# Fitting an antibody to a carrier domain

A lysine stands near the end of a helix, offering both a positive tip and a long hydrocarbon stem, with charged neighbours of either sign. It belongs to our target, the carrier domain of nonribosomal peptide synthetase 2 from Cochliobolus heterostrophus.

Target sequence: ELLSQWERDVSQLLIRMLATSSDKLKRTSSFFNLGIDSVSAIRFCSELRKAGLGDYSVSEVLKHPSIASLASLKKLQS

The binder is an antibody Fv with a heavy chain (HC) and a light chain (LC), each numbered sequentially.

Starting sequences: VH: EVQLVESGGGLVQPGGSLRLSCAASGLTIRKQVMSWVRQAPGKGLEWVSVFDDDRNTNNADSVKGRFTISRDNSKNTLYLQMNSLRAEDTAVYYCARLRSLLGLDVWGQGTTVTVSS VL: DIQMTQSPSSLSASVGDRVTITCRASQSIRNDLNWYQQKPGKAPKLLIYAASSLKSGVPSRFSGSGSGTDFTLTISSLQPEDFAIYYCQEFNDPDEPLTFGPGTKVDIK

The two are predicted to dock like this:
């Protein structure tokens, strides 16, 4: 369950970006199963940076394709 | 601490030009989405212009073709070039940071532009 | 274009009162709605984003609710420092226009 404020903010960003609902988005949900592809991964990285939620590469997002997995990379949140 | 400080406001005649500056400290404007918002005396807030961190810009219809947003990354400063000024452009002009989820989360104190003959 | 309205345009209230302000969008904006507070002579300050998320450092007496077209800002127990104008704002992609509501003035009774 969880979540930190960072995870809640990322969840809201994904809901907005993917036009999905909160009941379909768990912290362990695969971004790929939610419909993220290579183009939308670029947009997702841009949206994370614009929201101040971190400066992630496309490679990092693709290697860590859930909120929980991506959270495991962060030592410092800006 | 993050601060935005606007300057360059003043009295100008209709048809004139003015350049506003917004000096940033505690953030690097190259990595930010920045915006200008204005407020006419006794009126509400009106969005004016945005500069995307990817160098894309957008202006409100009311100022399109007359105002140009730009930045100088070496000076960490955002600009608003205002040309062909009209009386209805009289307002306090705020510089603000736009975050994708949060909206306008950091604001300057504003600089006043008065367009009058 | 999305039109934003606010109700009431102004109100008078006493310290300790529960205050409710509404905002309506002309079409659904899901939860892409922010609230700002502006005190006289000051820049606006973000209070609430994503309809109901409280910005860090904002007192818990402020809350937001709603989705779609109808949104509410509530101050559970009005304090002297809360006398201000409150603006709602639909939030779009940074490359698109932002639309503010006309504001609601909260005055001392």
């Amino acid at each position: 369950e969880l979540l930190s404020q960072w995870e809640r903010d990322v969840s809201q960003l994904l809901i907005r970006m993917l036009a999905t609902s909160s009941d379909k988005l768990k912290r362990t949900s695969s971004f790929f199963n939610l419909g993220i592809d290579s183009v939308s991964a670029i947009r997702f990285c841009s949206e994370l940076r614009k929201a101040g939620l971190g400066d992630y590469s496309v490679s990092e997002v693709l290697k860590h394709p859930s909120i929980a997995s991506l959270a495991s990379l962060k030592k410092l949140q800006s | 601490e993050v601060q935005l400080v606007e300057s360059g406001g003043g009295l100008v005649q209709p048809g004139g030009s003015l350049r506003l500056s917004c000096a940033a400290s505690g953030l690097t404007i190259r990595k930010q989405v920045m915006s200008w918002v204005r407020q006419a005396p006794g009126k509400g807030l009106e969005w004016v212009s945005v500069f995307d961190d990817d160098r894309n810009t957008n202006n409100a219809d009311s100022v399109k073709g007359r105002f140009t947003i730009s930045r100088d990354n070496s000076k960490n400063t955002l600009y608003l070039q205002m040309n062909s000024l009209r009386a209805e452009d009289t307002a306090v002009y705020y510089c603000a940071r736009l975050r994708s989820l949060l909206g306008l989360d950091v604001w300057g104190q504003g600089t006043t532009v008065t367009v009058s003959s | 274009d999305i039109q934003m309205t606010q109700s009431p345009s102004s109100l008078s209230a006493s310290v300790g009162d529960r205050v409710t302000i509404t905002c309506r969008a002309s079409q659904s904006i899901r939860n892409d709605l922010n609230w700002y507070q502006q005190k006289p002579g000051k820049a606006p300050k973000l209070l609430i984003y994503a309809a109901s998320s409280l910005k860090s450092g904002v007192p818990s007496r402020f809350s937001g609710s709603g989705s779609g077209t109808d949104f509410t800002l509530t101050i559970s127990s009005l304090q002297p420092e809360d006398f201000a104008i409150y603006y709602c704002q639909e939030f779009n992609d940074p490359d698109e226009p932002l639309t503010f509501g006309p504001g609601t003035k909260v005055d001392i009774k």

Every structure and every verdict on binding here comes from computation, not experiment. Each candidate is compared with the parent, the best design so far. The first parent has no reliably predicted position on the target.

## HC R99D/S100D

Q: What happens when neighbouring CDR-H3 residues both become aspartate?

A: Computed binding goes down. Neither parent nor candidate docks convincingly, so contacts cannot explain the difference. The starting design stays.

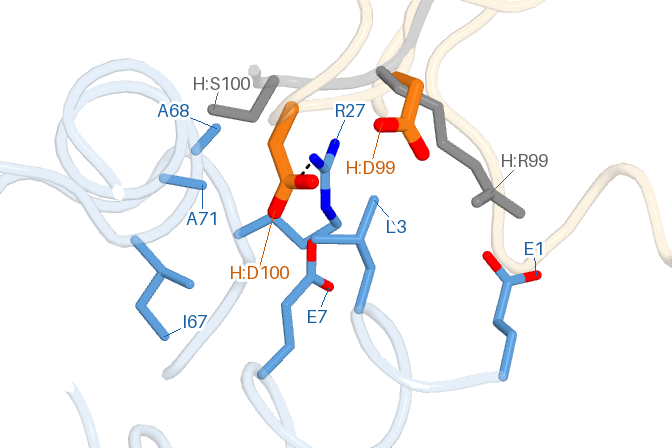
HC R99D/S100D with the old binder overlaid on the new pose, near target Glu7, Arg27 and Ile67; old side chains are gray, new ones orange and target residues blue. In every panel, a dashed line is a polar contact in that particular model; the text follows the consensus of the predictions, so the two can differ.

## HC K31R/S100L and LC D93Y

Q: How about arginine in CDR-H1, leucine in CDR-H3 and tyrosine in CDR-L3?

A: Predicted affinity increases, and this candidate becomes the parent. A definite pose now appears. HC Arg31 forms a salt bridge with target Asp55 and, despite their like charges, lies against target Arg49, with a hydrogen bond involving the backbone. HC Leu100 rests on target Glu47, Lys50 and Ala51, bonding backbone to backbone with Lys50. LC Tyr93 makes a backbone hydrogen bond with target Arg16.

Leucine plausibly suits the hydrocarbon stems of those charged residues, but the substitutions share the credit.

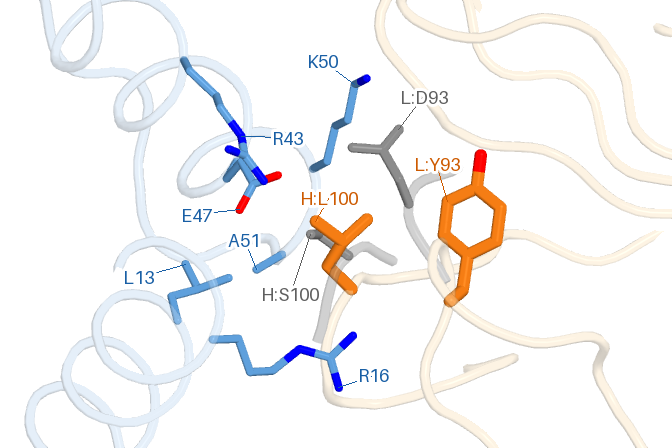
HC S100L and LC D93Y with target Arg16, Glu47, Lys50 and Ala51.

## HC D54Q/L100S and LC Y93L

Q: Suppose CDR-H2 loses a negative charge, HC position 100 returns to serine and the CDR-L3 tyrosine becomes leucine?

A: The result is a large predicted loss, with no dependable pose. In the parent, HC Asp54 hydrogen-bonds to target Ser46 and pairs with target Lys50. Glutamine cannot form that salt bridge, and serine offers little of leucine's packing surface, so the hold around Lys50 probably suffers.

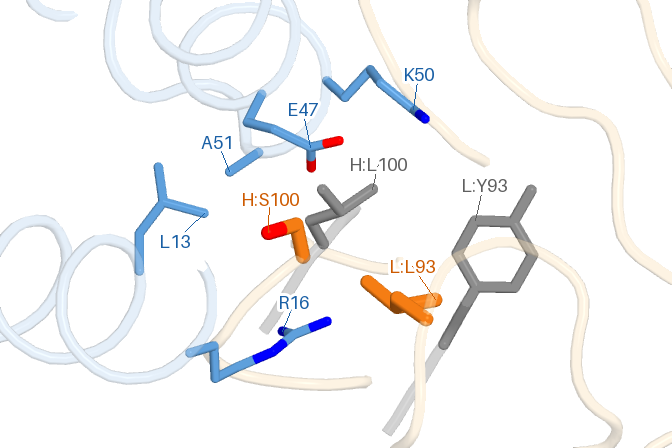
HC L100S and LC Y93L with target Arg16, Glu47, Lys50 and Ala51.

## LC Y49F/Y93M

Q: What if a framework tyrosine becomes phenylalanine and the CDR-L3 tyrosine becomes methionine?

A: Computed binding goes down sharply, and the pose becomes uncertain. The parent's LC Tyr49 leans on target Asp9 and hydrogen-bonds to it and to target Gln5. Phenylalanine keeps the ring but lacks the hydroxyl. That is a plausible cause, though replacing LC Tyr93 beside target Arg16 may also matter.

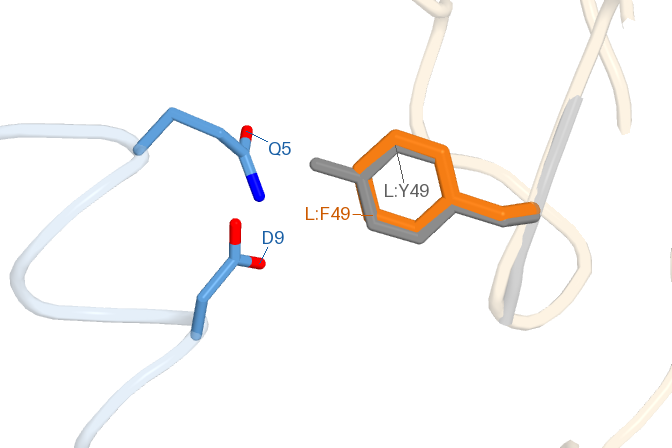
LC Y49F overlaid on the parent's pose, with target Gln5 and Asp9.

## HC R31Y and LC R30V/N92F/D95P

Q: How do less polar residues fare across CDR-H1, CDR-L1 and CDR-L3?

A: Predicted affinity decreases steeply, and no clear pose survives. Tyrosine cannot reproduce HC Arg31's salt bridge with target Asp55. In the parent, LC Arg30 sits near the like charge of target Arg16, LC Asn92 grazes that residue and LC Asp95 makes no lasting contact. Any relief from repulsion appears to be outweighed.

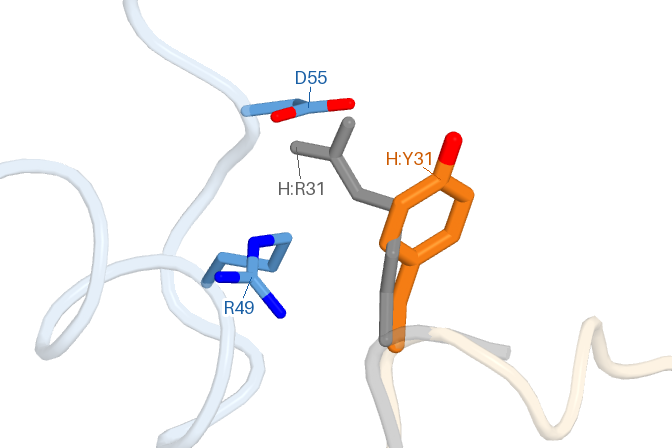
HC R31Y overlaid on the parent's pose, with target Arg49 and Asp55.

## HC R99Y and LC Y49F/N92D

Q: What comes of tyrosine in CDR-H3, phenylalanine in the framework and aspartate in CDR-L3?

A: This is a predicted loss, without a trustworthy pose. The parent's HC Arg99 lies across target Ala51 and Gly52, where a rigid ring may fit less well than a flexible chain. The LC Tyr49 hydroxyl is also missing again, and the effect of aspartate near target Arg16 cannot be separated out.

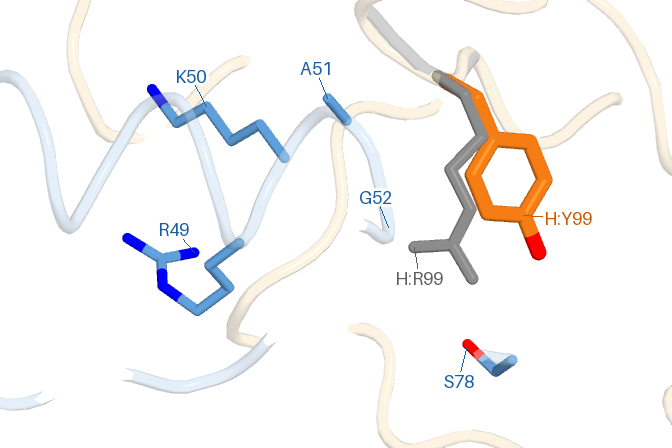
HC R99Y overlaid on the parent's pose, with target Ala51 and Gly52.

## HC L100F and LC Y49A/N92A

Q: Now enlarge the CDR-H3 leucine and trim two LC residues to alanine. Which way does it go?

A: Computed binding goes down a long way, and the docking is unresolved. Alanine removes both the ring and the hydroxyl that LC Tyr49 presents to target Asp9, while LC Asn92 has little contact to lose. Phenylalanine may also be too bulky for leucine's place against target Glu47, Lys50 and Ala51.

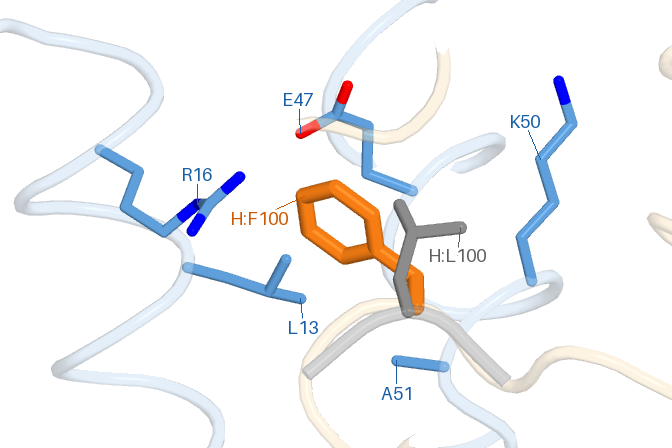
HC L100F overlaid on the parent's pose, with target Glu47, Lys50 and Ala51.

## HC R31W and LC P94E

Q: What about tryptophan in CDR-H1, with glutamate replacing a CDR-L3 proline?

A: Predicted affinity decreases greatly, leaving no credible pose. LC Pro94 has no stable contact in the parent, so suspicion falls on HC position 31. Tryptophan could lie against target Arg49, but it has no charge to offer target Asp55.

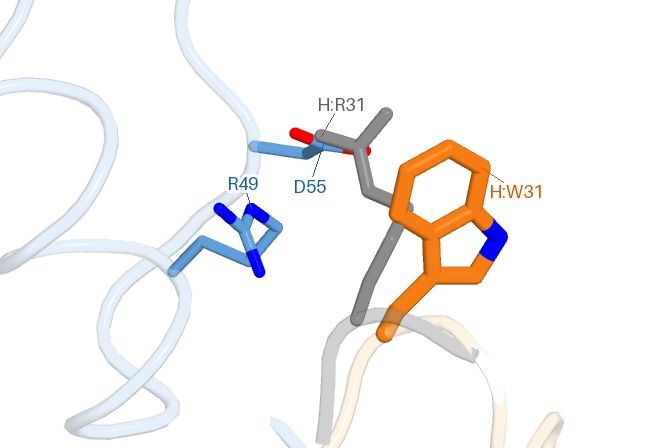
HC R31W overlaid on the parent's pose, with target Arg49 and Asp55.

## HC V33D/R99E/L100K

Q: What do new charges in CDR-H1 and CDR-H3 bring?

A: They bring a large predicted loss and an unsettled pose. In the parent, HC Val33 and Leu100 both press against target Lys50, and HC Arg99 covers target Ala51 and Gly52. Charged groups are costly to bury, so even an aspartate beside this lysine may be a poor trade for nonpolar contact.

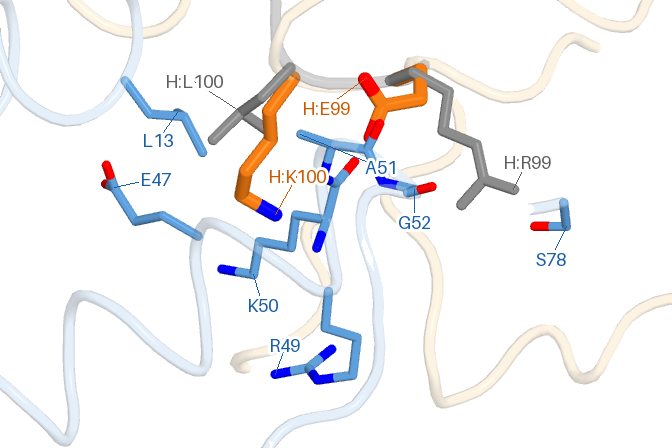
HC R99E/L100K overlaid on the parent's pose, with target Glu47, Lys50, Ala51 and Gly52.

## HC R31S/D52G and LC Y49F/S53Q

Q: Suppose two HC residues shrink while the LC changes in and beside CDR-L2?

A: Computed binding goes down heavily, with no secure placement. The candidate gives up HC Arg31's salt bridge to target Asp55, HC Asp52's to target Lys50, and the LC Tyr49 hydroxyl. Any of these could account for it. The parent's LC Ser53 only brushes target Gln5.

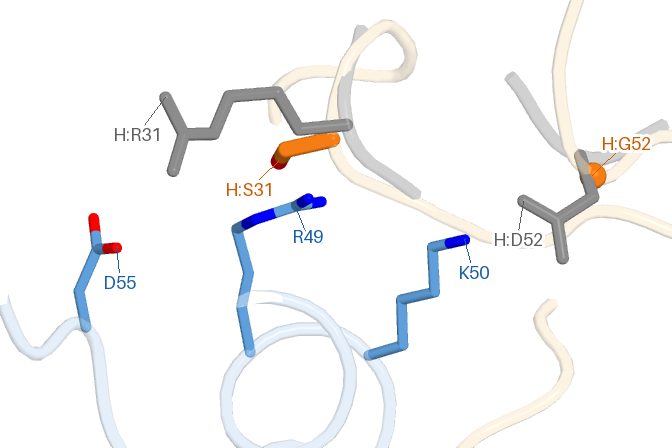
HC R31S/D52G overlaid on the parent's pose, with target Arg49, Lys50 and Asp55.

## HC R30H/Q32H/L102Q and LC N92D

Q: What follows from histidines in CDR-H1, glutamine in CDR-H3 and aspartate in CDR-L3?

A: A predicted gain follows, and this candidate is the new parent. LC Asp92 forms a salt bridge with target Arg16, which asparagine only grazed. The HC histidines just reach target Arg49, where their predecessors had no lasting contact. HC Gln102, like the leucine before it, lightly touches target Asp9 and Ala51.

The salt bridge is an attractive explanation, but it is not tested alone, and LC N92D also appears in an earlier predicted loss.

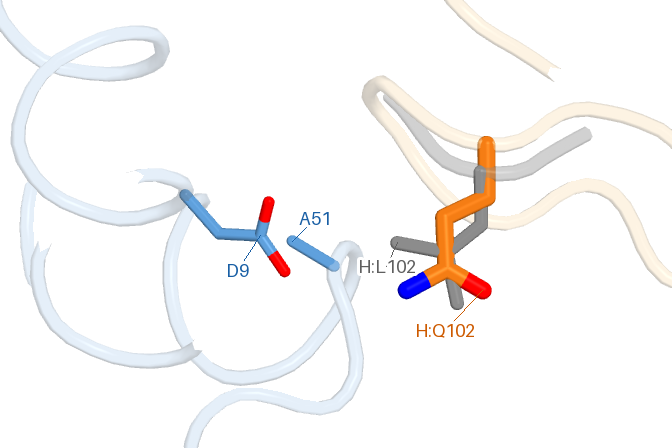
HC L102Q with target Asp9 and Ala51.

## HC R55D/L100F

Q: What if a CDR-H2 charge is reversed and phenylalanine again replaces the CDR-H3 leucine?

A: Predicted affinity decreases markedly, and the pose is no longer reliable. The parent's HC Arg55 sits near target Arg43, so aspartate might relieve repulsion, but it could also be repelled by target Glu47. Both candidates with HC Phe100 fare poorly, suggesting a shape mismatch, though neither isolates it.

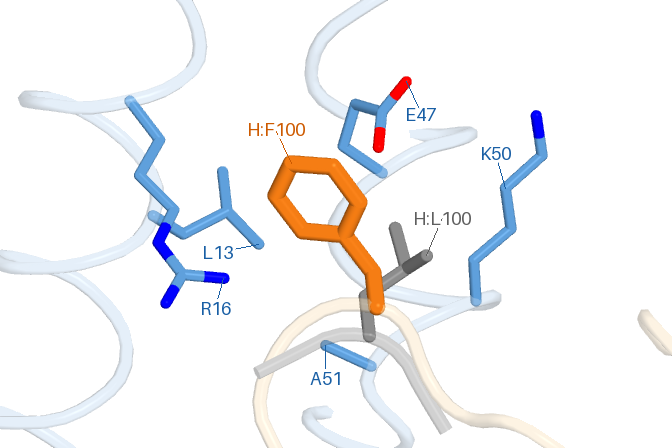
HC L100F with target Glu47, Lys50 and Ala51.

## HC R99S/L100S

Q: How does a pair of serines do in CDR-H3?

A: Computed binding goes down substantially. The pose shifts, and new hydrogen bonds appear: HC Ser99 to the backbone of target Ala51, HC Ser100 through a backbone bond with target Arg16, and HC Gln102 to target Asp9. The backbone link to target Lys50 survives.

However, the leucine's packing is gone, HC Leu101 leaves target Leu13, and LC Asp32 loses its salt bridge with target Arg16. Extra hydrogen bonds apparently cannot repay those losses.

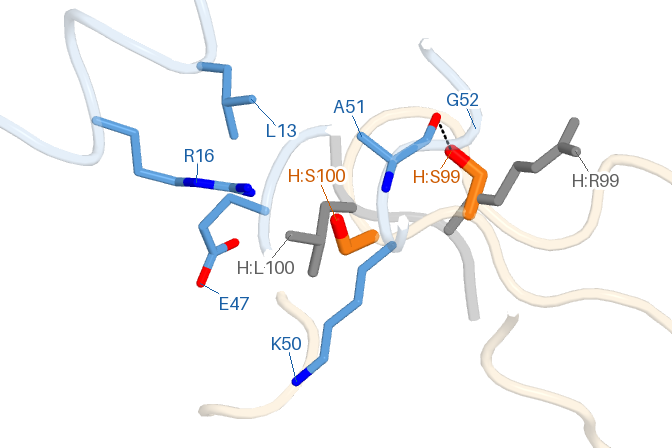
HC R99S/L100S with target Arg16, Glu47, Lys50 and Ala51.

## HC R31E/R99I/L100V/L101G

Q: What happens when CDR-H1 has a charge reversed and a stretch of CDR-H3 is rewritten?

A: We get a large predicted loss, and the antibody docks elsewhere. HC Glu31 skims target Ser38 and Val39, while HC Val100 settles on target Ser59, Leu62 and Lys63. HC Ile99 and Gly101 make no persistent contact. The original site probably loses its appeal because glutamate would repel target Asp55, and glycine cannot replace HC Leu101 against target Asp9, Gln12 and Leu13.

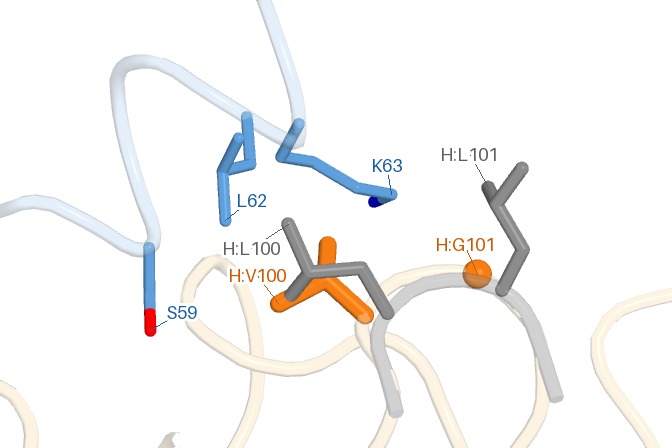
HC L100V/L101G with the old binder overlaid on the new pose, near target Ser59, Leu62 and Lys63.

## LC P94E/P97S

Q: What is the effect of replacing both prolines in CDR-L3?

A: Predicted affinity increases greatly, and this candidate becomes the parent. Neither position has a steady target contact before or after. Elsewhere, HC Asp52 now packs against target Lys50, HC Gln102 hydrogen-bonds to the backbone of target Ala51, and LC Arg30 lies against target Arg16. HC Leu101 leaves target Asp9, and LC Asp92 loses its salt bridge, which is evidently dispensable.

Proline restricts the backbone, so a freer loop may let the antibody seat better, but the contacts do not establish this.

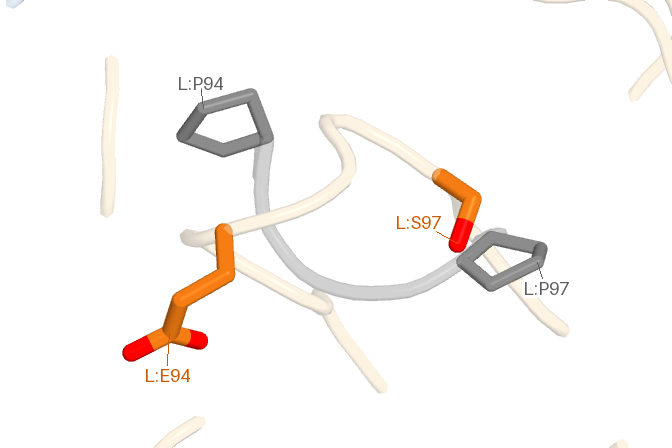
LC P94E/P97S with the old binder overlaid on the new pose and no target residue close enough to draw.

## HC R55W and LC S53T

Q: What about tryptophan in CDR-H2 and threonine in CDR-L2?

A: Computed binding goes down steeply, with no convincing pose, so the parent stays. Its HC Arg55 forms a salt bridge with target Glu47 despite the nearby positive charges of target Arg43 and Lys50. Tryptophan forfeits that pairing. Threonine keeps a hydroxyl, but its added methyl might disturb LC Ser53's hydrogen bond to target Gln5.

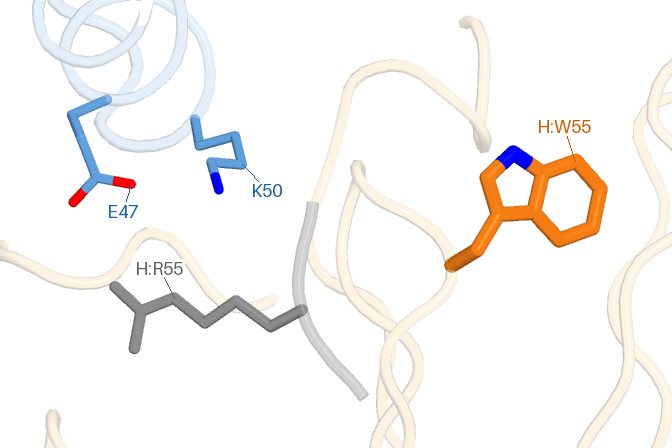
HC R55W overlaid on the parent's pose, with target Glu47 and Lys50.

## The resulting design

The best design overall carries HC R30H/K31R/Q32H/S100L/L102Q and LC N92D/D93Y/P94E/P97S. Its predicted binding is far stronger than the starting design's, and its interface is modelled with confidence.

Final sequences: VH: EVQLVESGGGLVQPGGSLRLSCAASGLTIHRHVMSWVRQAPGKGLEWVSVFDDDRNTNNADSVKGRFTISRDNSKNTLYLQMNSLRAEDTAVYYCARLRLLQGLDVWGQGTTVTVSS VL: DIQMTQSPSSLSASVGDRVTITCRASQSIRNDLNWYQQKPGKAPKLLIYAASSLKSGVPSRFSGSGSGTDFTLTISSLQPEDFAIYYCQEFDYEDESLTFGPGTKVDIK

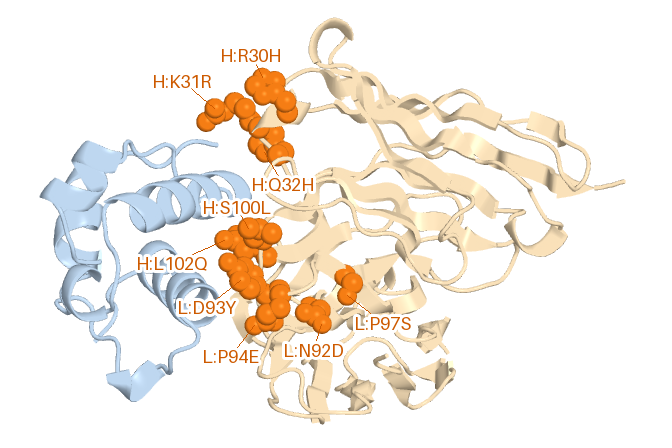
The final complex, with the target pale blue, the binder pale orange and side chains that differ from the start as orange spheres.

## What this target wants

The predictions favor surrounding target Lys50 with mixed chemistry: acids at HC positions 52 and 54 for its charge, and aliphatic residues at HC 33 and 100 for packing. They favor arginines at HC 31 and 55 to meet target Asp55 and Glu47, and at HC 99 to cover target Ala51 and Gly52.

On the other helix, they favor HC Leu101 against target Leu13, polar LC Asn31 and Asp32 for target Gln12 and Arg16, and the hydroxyls of LC Tyr49 and Ser53 for target Gln5, with Tyr49 also bonding to Asp9. LC Tyr93 spans the helices, packing on target Arg16 and Met17 and hydrogen-bonding to Arg43 and Glu47. Behind it, glutamate and serine are preferred to the proline pair.

The predictions discourage removing those HC charges, losing the LC Tyr49 hydroxyl, or making HC position 100 small, charged or aromatic. Because the substitutions come in groups, each single-position preference remains an inference.